Side-chain replacements in a nanobody against YwpF

A glutamate lay among leucines and an isoleucine on the strands of YwpF, placing a negative charge in a largely hydrophobic patch. This uncharacterized Bacillus subtilis protein was the target for a series of nanobody variants. Every interface described here was built by a model, and its effect on binding was computed rather than measured.

Target sequence: MKTFKLVDLNVERVDKEEQSIEQFPLIDGLIINKEDGENHWLIEALVQKEHLSFFEQLQNSQSEAKVFVTITKKSNRPAQLTAAVKNIVKLEESIQVLLYGQMVTRKQQGTETILESLVKEGYTGTKLIEAFKQKL

Starting nanobody: EVQLVESGGGVVQPGGSLRLSCAASGFSLPSLIMYWYRQAAGIERELIAYINLMDKARYVDSVKGRFTISRDNSENTMYLQMNSLRAEDTGLYYCARLDFGDNKDSPGGSADLHWGQGTLVTVSS

Computed backbone of the complex, before any changes:
Amino acid sequence: MKTFKLVDLNVERVDKEEQSIEQFPLIDGLIINKEDGENHWLIEALVQKEHLSFFEQLQNSQSEAKVFVTITKKSNRPAQLTAAVKNIVKLEESIQVLLYGQMVTRKQQGTETILESLVKEGYTGTKLIEAFKQKL
Amino acid sequence: EVQLVESGGGVVQPGGSLRLSCAASGFSLPSLIMYWYRQAAGIERELIAYINLMDKARYVDSVKGRFTISRDNSENTMYLQMNSLRAEDTGLYYCARLDFGDNKDSPGGSADLHWGQGTLVTVSS
Repeated sequence: MKTFKLVDLNVERVDKEEQSIEQFPLIDGLIINKEDGENHWLIEALVQKEHLSFFEQLQNSQSEAKVFVTITKKSNRPAQLTAAVKNIVKLEESIQVLLYGQMVTRKQQGTETILESLVKEGYTGTKLIEAFKQKL
Repeated sequence: EVQLVESGGGVVQPGGSLRLSCAASGFSLPSLIMYWYRQAAGIERELIAYINLMDKARYVDSVKGRFTISRDNSENTMYLQMNSLRAEDTGLYYCARLDFGDNKDSPGGSADLHWGQGTLVTVSS
């Protein structure tokens, strides 16, 4: 496992008529790479208690949401996850929210594009594999 | 198999101290966020404290300053030091972790807490 400071948290809400992104100011935050070969990540967010209804509604829907996180420094590019609320713990003035899911990587999209291009050019079987290795 | 076994409960007078232990097997304690809950008779389990992967501990106000979480990774054991015990601290004490299992029934469903069996603390004169 590798643990990083979470410095910004945005959660996309999709309702029937529009999409919106809600920013949640962090009292504290961690993001953990599970390093499990399935690209699972855990987000621990400590936020003001006024956000409880948002996260309870998301938890009760039993749905995944798009989540955007900024790691280590606020100047870093946000990363995107698809994640669900796994637990909410109430303190006096704050809540601990645990989100669990998978990170979307740009390398996976790039790899798929290369394979699509090679298939369109007629590469198959062993030649496809060799051509793909050369493009890496 | 994942198992959590609480111990260290007993009968103590008000103002006394106890140290609870949570022995873990089937996983490494530093791998997840760990929780202490308690349950008084006729009441739902309530959170009292947790410790995260960076050893940051947080407590509900009713126990803050009296209770301390720690862990010993070499013994794969989490502790709850309870000082200045009060009658309202009487209850069954559980350690817990989140279970992230396969999620095969619902990818967005609630996580199940994996519980120990509990250890009883009685504060009475």

Residues are numbered sequentially along each chain, not by an antibody scheme. In the starting design, binder N52 in CDR2 hydrogen-bonded to the glutamate, target E44. Binder Y35 and Y50 lay against target Q96, while the CDR3 backbone formed hydrogen bonds with target K86. Each candidate was made from, and compared with, the best design so far, called the reference.

R58H and L113H together were predicted to boost binding. In CDR2, arginine had formed a salt bridge with target D28 and rested on target L46 and L91, whereas histidine only grazed the leucines. Position 113 in CDR3 stayed at the fringe of target N87, and binder S110 gained a hydrogen bond to target Q59. The local contacts did not explain the gain, and neither replacement could be credited alone. This candidate became the reference.

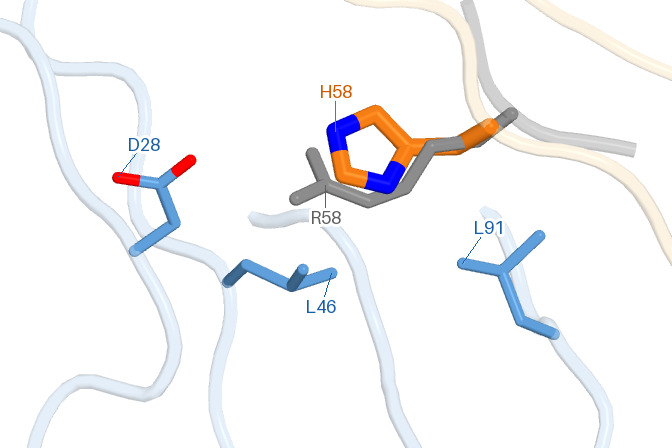
R58H, with the old side chain in gray, the new one in orange, and target D28, L46 and L91 in blue. Throughout, dashed lines are the polar contacts of just the one model drawn; the discussion ignores those that don't recur across predictions.

With S110P in CDR3, predicted binding was far weaker. Serine had hydrogen-bonded to target Q59, and with proline the model could not place the nanobody reliably. Proline lacks a backbone NH and restricts backbone angles, so it may have distorted the loop beside target K86.

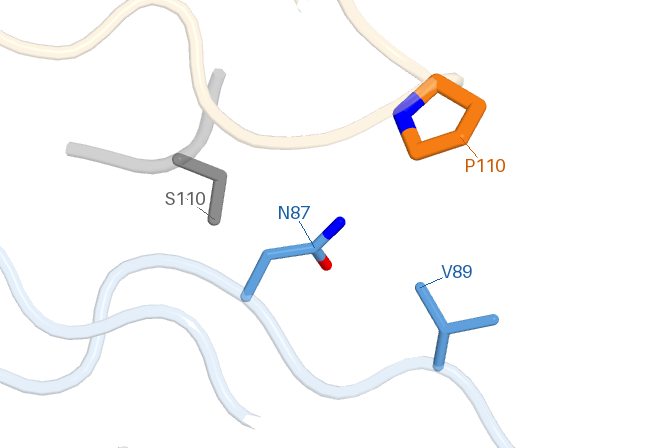
S110P near target N87 and V89, with the old binder laid onto the new pose.

L53Y in CDR2 was expected to give a weaker binder. Leucine had rested on target I32, and tyrosine reached target M1 and L42 as well. Although CDR3 gained hydrogen bonds, binder I33 lost its contact with target E44, and binder F100 with target Y100. The larger ring probably won its extra reach by displacing other parts of the interface.

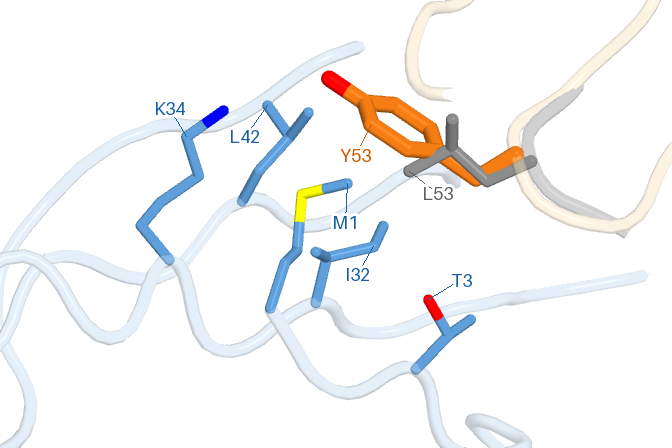
L53Y beside target M1, I32 and L42.

After N52I, the modelled interface deteriorated sharply. Asparagine had touched target L30 and hydrogen-bonded to E44. Isoleucine instead lay against target D28 and L46, with the nanobody in a different orientation. A branched hydrocarbon was presumably a poor fit beside the glutamate's charged end.

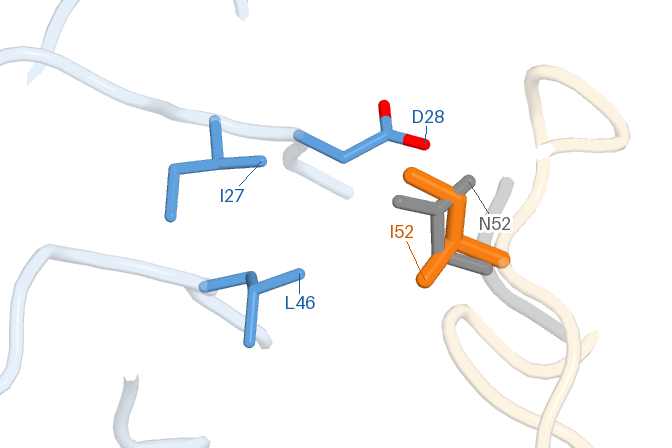
N52I near target D28 and L46, with the old binder superimposed on the new pose.

The combination of S31G, L53V, M54I and G108R was predicted to diminish binding. Position 31 in CDR1 still skimmed target M1. In CDR2, valine kept the contact with target I32, and isoleucine those with target T3 and L30. The new CDR3 arginine formed a salt bridge with target E64, but binder N52 lost its hydrogen bond to target E44, and binder I33 its packing there. A charge pair at the rim apparently did not offset the other changes.

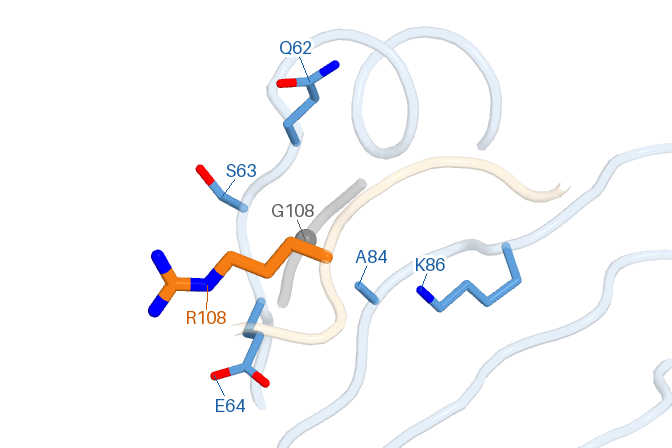
G108R with target Q62, E64 and K86.

A candidate carrying Y50S, D102L, G109E and H113Y was much less likely to bind, by the model, and no dependable arrangement emerged. Binder Y50 had covered target L91 and Q96, and the G109 backbone had bonded to target K86, while binder D102 and H113 had made little contact. Losing the aromatic surface or the flexible glycine could each have been costly, but the effects were not separated.

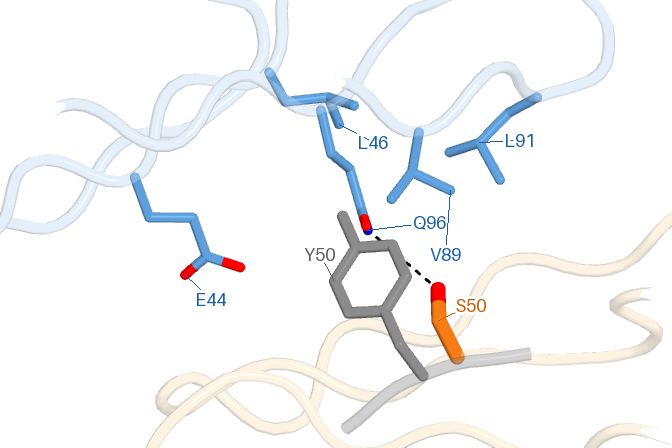
Y50S facing target V89, L91 and Q96.

N52D made predicted binding far weaker and left the nanobody's position uncertain. Aspartate is nearly the same shape as asparagine, but exchanges a hydrogen-bond donor for a negative charge. Since asparagine had bonded to target E44, repulsion between the carboxylates was a likely cause.

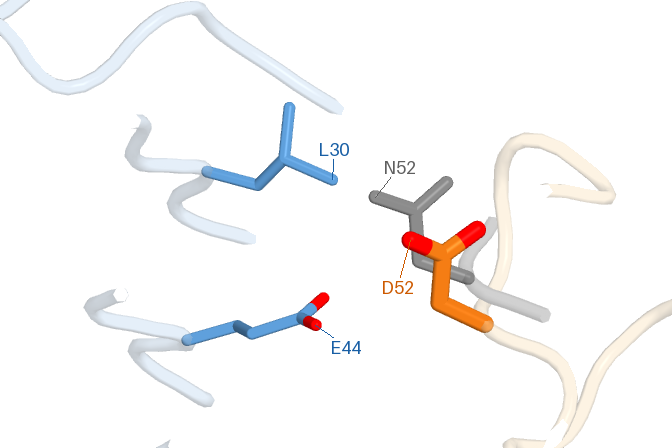
N52D next to target L30 and E44.

Pairing S31G with L53V left predicted binding about the same. Glycine, like serine, hardly met target M1, and valine touched target L30 as well as I32. Binder K104 gained a salt bridge with target E38, while binder N52 lost its hydrogen bond to target E44. Gains and losses may have cancelled, and the reference was kept.

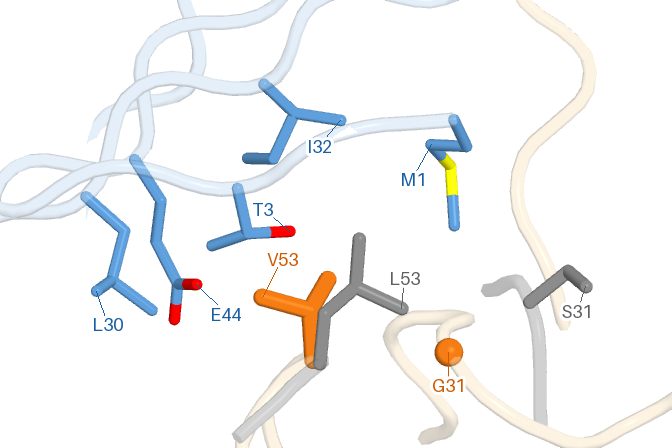
L53V and S31G with target M1, L30 and I32.

With S31G, M54I, G108R and H113M, the nanobody was expected to bind about as well as the reference. It shifted on the target, and its R108 hydrogen-bonded to the backbone of target D36. Isoleucine retained methionine's contacts with target T3 and L30, and binder positions 31 and 113 remained marginal. Binder L32 settled against target M1, I32 and L42 as binder L53 left I32, perhaps an even exchange of hydrophobic contacts. Nothing was carried forward.

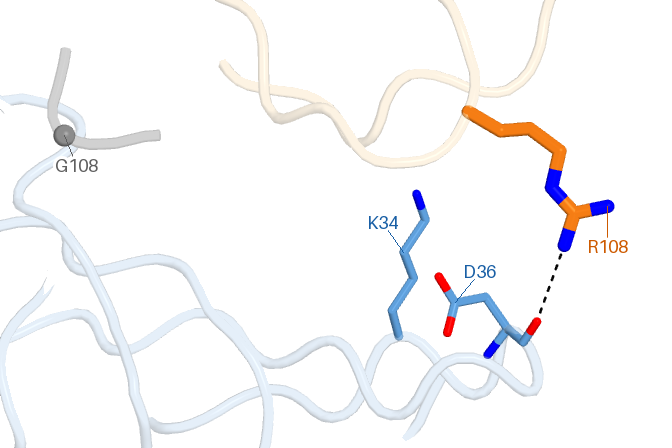
G108R near target K34 and D36, with the old binder laid onto the new pose.

The modelled interface improved slightly with S31G, M54I, H58R and G108R. Arginine at binder position 58 restored the salt bridge with target D28 and the packing against L46 and L91. Its charged tip and long hydrocarbon stem seem suited to an acid flanked by leucines, although this comparison did not isolate it. Binder I54 kept target L30 but not T3, and binder G31 and R108 made only glancing contact. This became the reference, with H113 retained.

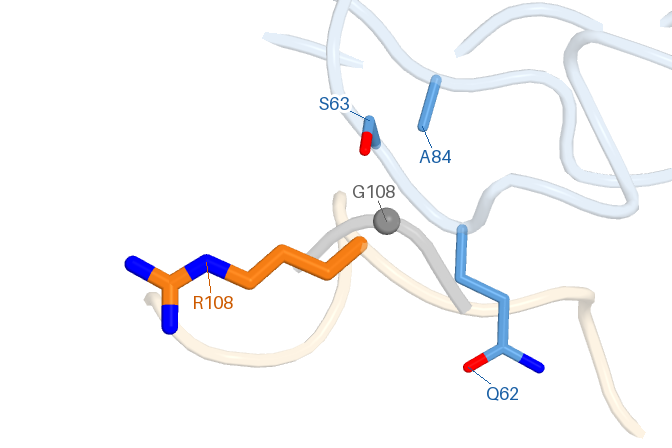
G108R beside target Q62, S63 and A84.

G31D, R58H, G101D and P107I were predicted to diminish binding slightly. Binder D31 leaned on target M1, D101 found no steady partner, and I107 touched target Y100 in addition to E64. Histidine offered target D28 a hydrogen bond in place of the salt bridge, while binder Y35 and Y50 lost contact with target V89 and L91, respectively. Those losses may have outweighed the added packing.

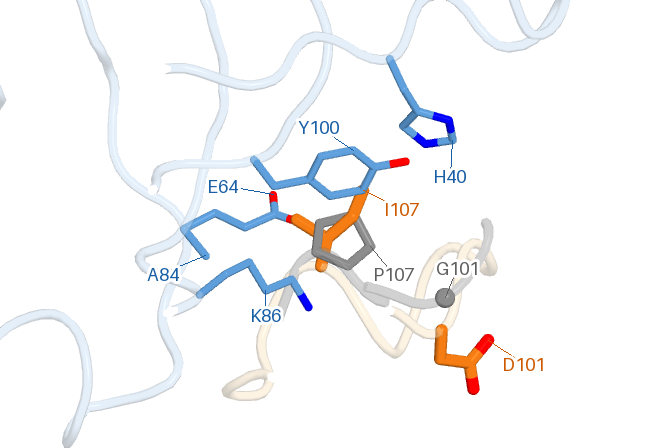
P107I and G101D with target E64, K86 and Y100.

Predicted binding was essentially unchanged by N103D, P107I, S110I and H113F, all in CDR3. Binder I107 spread from target E64 onto T82, A83, G101 and Q102, and its backbone bonded to target K86. Binder F113 rested on target N87, but D103 and I110 had no lasting partners. The bond to target Q59 disappeared, as did those from binder S106 and A111 to target K86. The loop seemed to have traded one grip for another, and the reference stood.

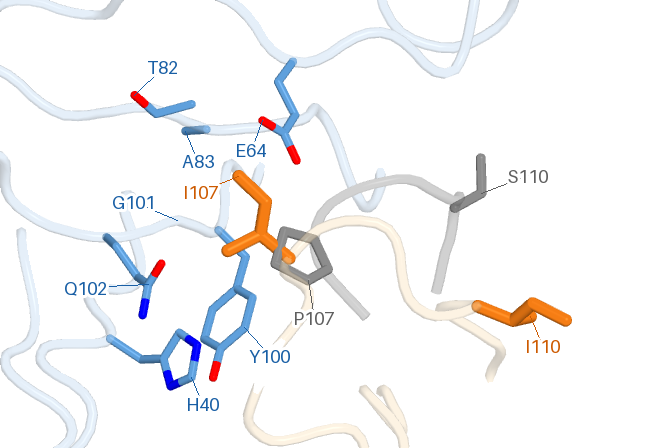
P107I and S110I with target E64, T82, A83, G101 and Q102.

N52H was expected to yield a much weaker binder. Histidine still hydrogen-bonded to target E44 and also touched L30, but its CDR2 neighbors L53, I54 and R58 lost their packing against target I32, L30 and L91, respectively. The bond alone was evidently not enough. Asparagine's smaller size probably let the surrounding loop sit properly.

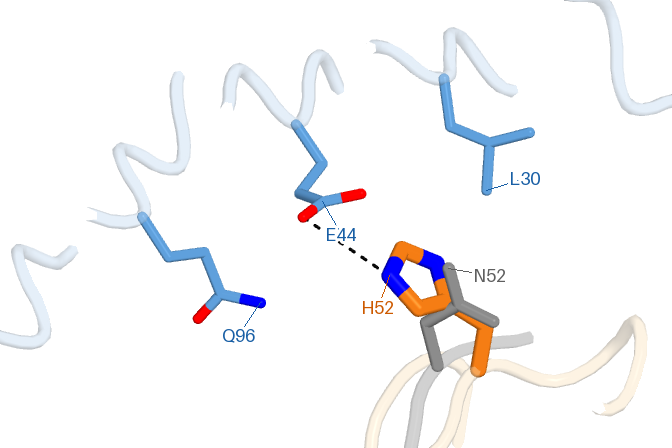
N52H among target L30, E44 and Q96.

Together, Y50N, R58Y, F100Y and S110W made the nanobody far less likely to bind, by the model, which found no convincing complex. The original side chains had all engaged the target: Y50 at L91 and Q96, R58 at D28, F100 at L42, K86, L98 and Y100, and S110 at Q59. With so much disturbed at once, no single replacement could be blamed.

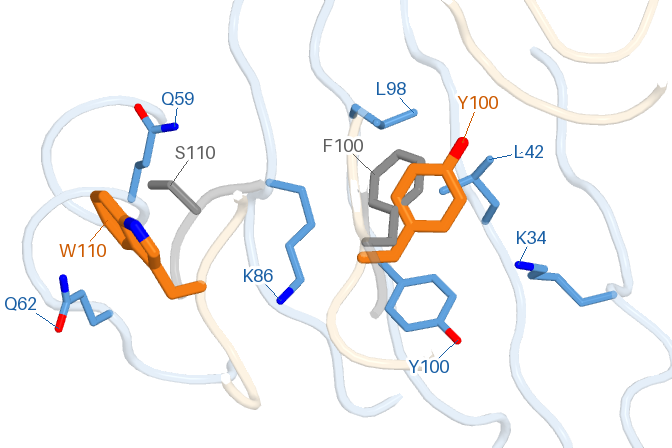
Binder F100Y and S110W with target L42, Q59, K86 and Y100.

The modelled interface deteriorated greatly with R58H and S110R. Histidine scarcely reached target D28, L46 and L91, while the new arginine lay along target Q59 and hydrogen-bonded to N60. Elsewhere, binder N52 let go of target E44, and binder Y35 of target V89. R58H had appeared earlier without so large a penalty, which cast suspicion on S110R or on the pairing.

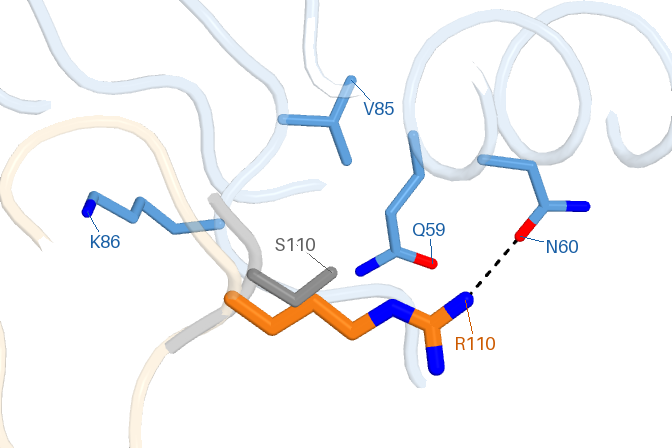
S110R beside target Q59 and N60.

For F100W, K104S, P107I and H113F, predicted binding was slightly weaker. Tryptophan kept target L42 and Y100 but exchanged target K86 and L98 for M1, I32 and K34, and binder L53 lost its hold on I32. Binder I107 added contacts with target G101 and Q102, while binder S104 and F113 only brushed the surface. The larger ring may have intruded on the patch used by CDR2, though it was not tested alone.

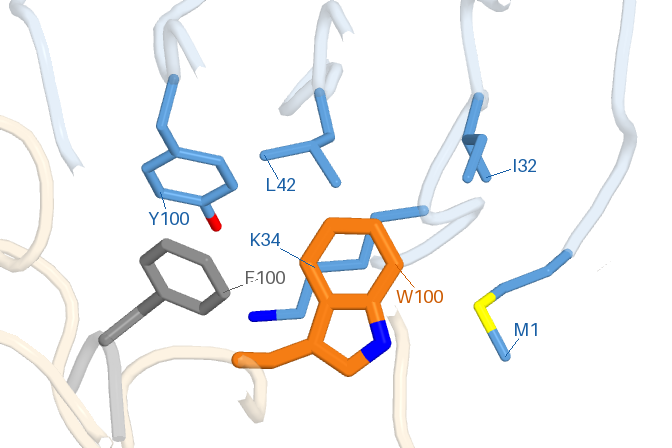
Binder F100W near target M1, I32, K34, L42 and Y100, with the old binder superimposed on the new pose.

Y35N, F100D, P107I and G109D were predicted to diminish binding severely, and the nanobody had no well-defined placement. Binder Y35 had covered target V89 and bonded to Q96, binder F100 had lain among largely hydrophobic side chains, and binder P107 and G109 had met target E64 and K86, respectively. Exchanging aromatic rings for small polar groups probably removed important packing, and the loss of glycine may have strained CDR3.

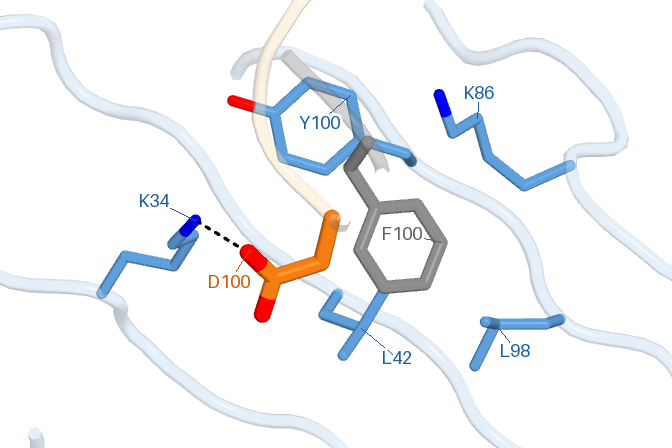
Binder F100D facing target L42, K86, L98 and Y100.

L53V on its own was expected to produce a stronger binder. Valine rested on target I32 just as leucine had, while binder S106 lost a backbone bond to target K86 and binder P107 lost contact with target E64. These contacts did not account for the gain, though a compact side chain might seat CDR2 more easily, consistent with the result for tyrosine. The replacement was kept.

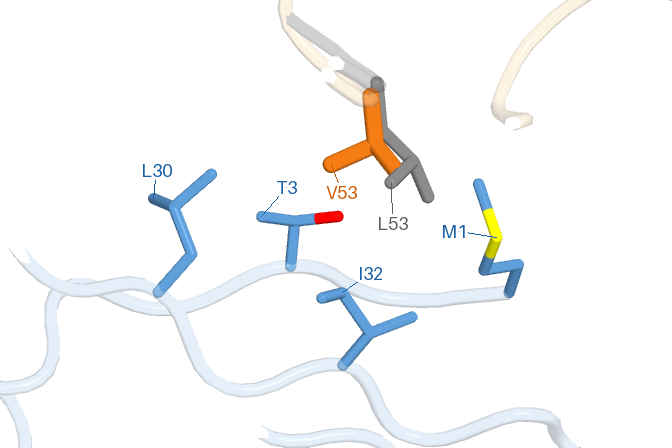
L53V with target M1, T3, L30 and I32.

That candidate was the best of the series, with predicted binding far stronger than at the start and a confidently modelled interface. It carried S31G, L53V, M54I, G108R and L113H. It differed from the earlier S31G, L53V, M54I and G108R candidate only in having arginine rather than histidine at position 58, so the predictions favored arginine in this setting. In its modelled complex, binder K56 joined R58 in pairing with target D28, and binder R108 formed a salt bridge with target E64.

Final nanobody: EVQLVESGGGVVQPGGSLRLSCAASGFSLPGLIMYWYRQAAGIERELIAYINVIDKARYVDSVKGRFTISRDNSENTMYLQMNSLRAEDTGLYYCARLDFGDNKDSPRGSADHHWGQGTLVTVSS

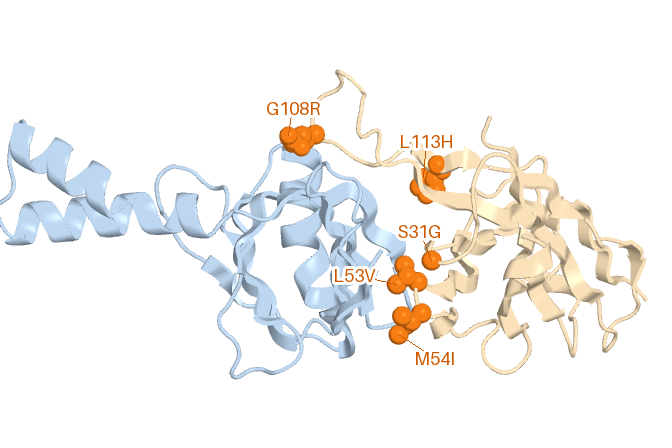
The final complex, with the target in pale blue, the binder in pale orange and the side chains that differ from the start as orange spheres.

Against YwpF, the predictions favored a small, neutral hydrogen-bond donor at binder position 52, with asparagine facing target E44. Beside it they favored compact hydrophobic residues, V53 on target I32 and I54 on target L30, although only the valine was tested alone, and its benefit depended on context. Arginine at 58 suited target D28 and the nearby leucines. The best designs kept binder Y35 and Y50 over target V89, L91 and Q96, and binder F100 against target L42, K86, L98 and Y100, though the evidence for these rings came from combined replacements. They also kept binder G109, S110 and A111, a run of small residues bonded to target K86 and Q59.

The predictions disfavored an acidic, hydrophobic or larger residue at binder position 52, a bulky ring at 53, proline at 110 and, less certainly, arginine or tryptophan at 110 or the removal of the aromatic rings. They favored preserving the fit across the target's strands over adding contacts at its rim.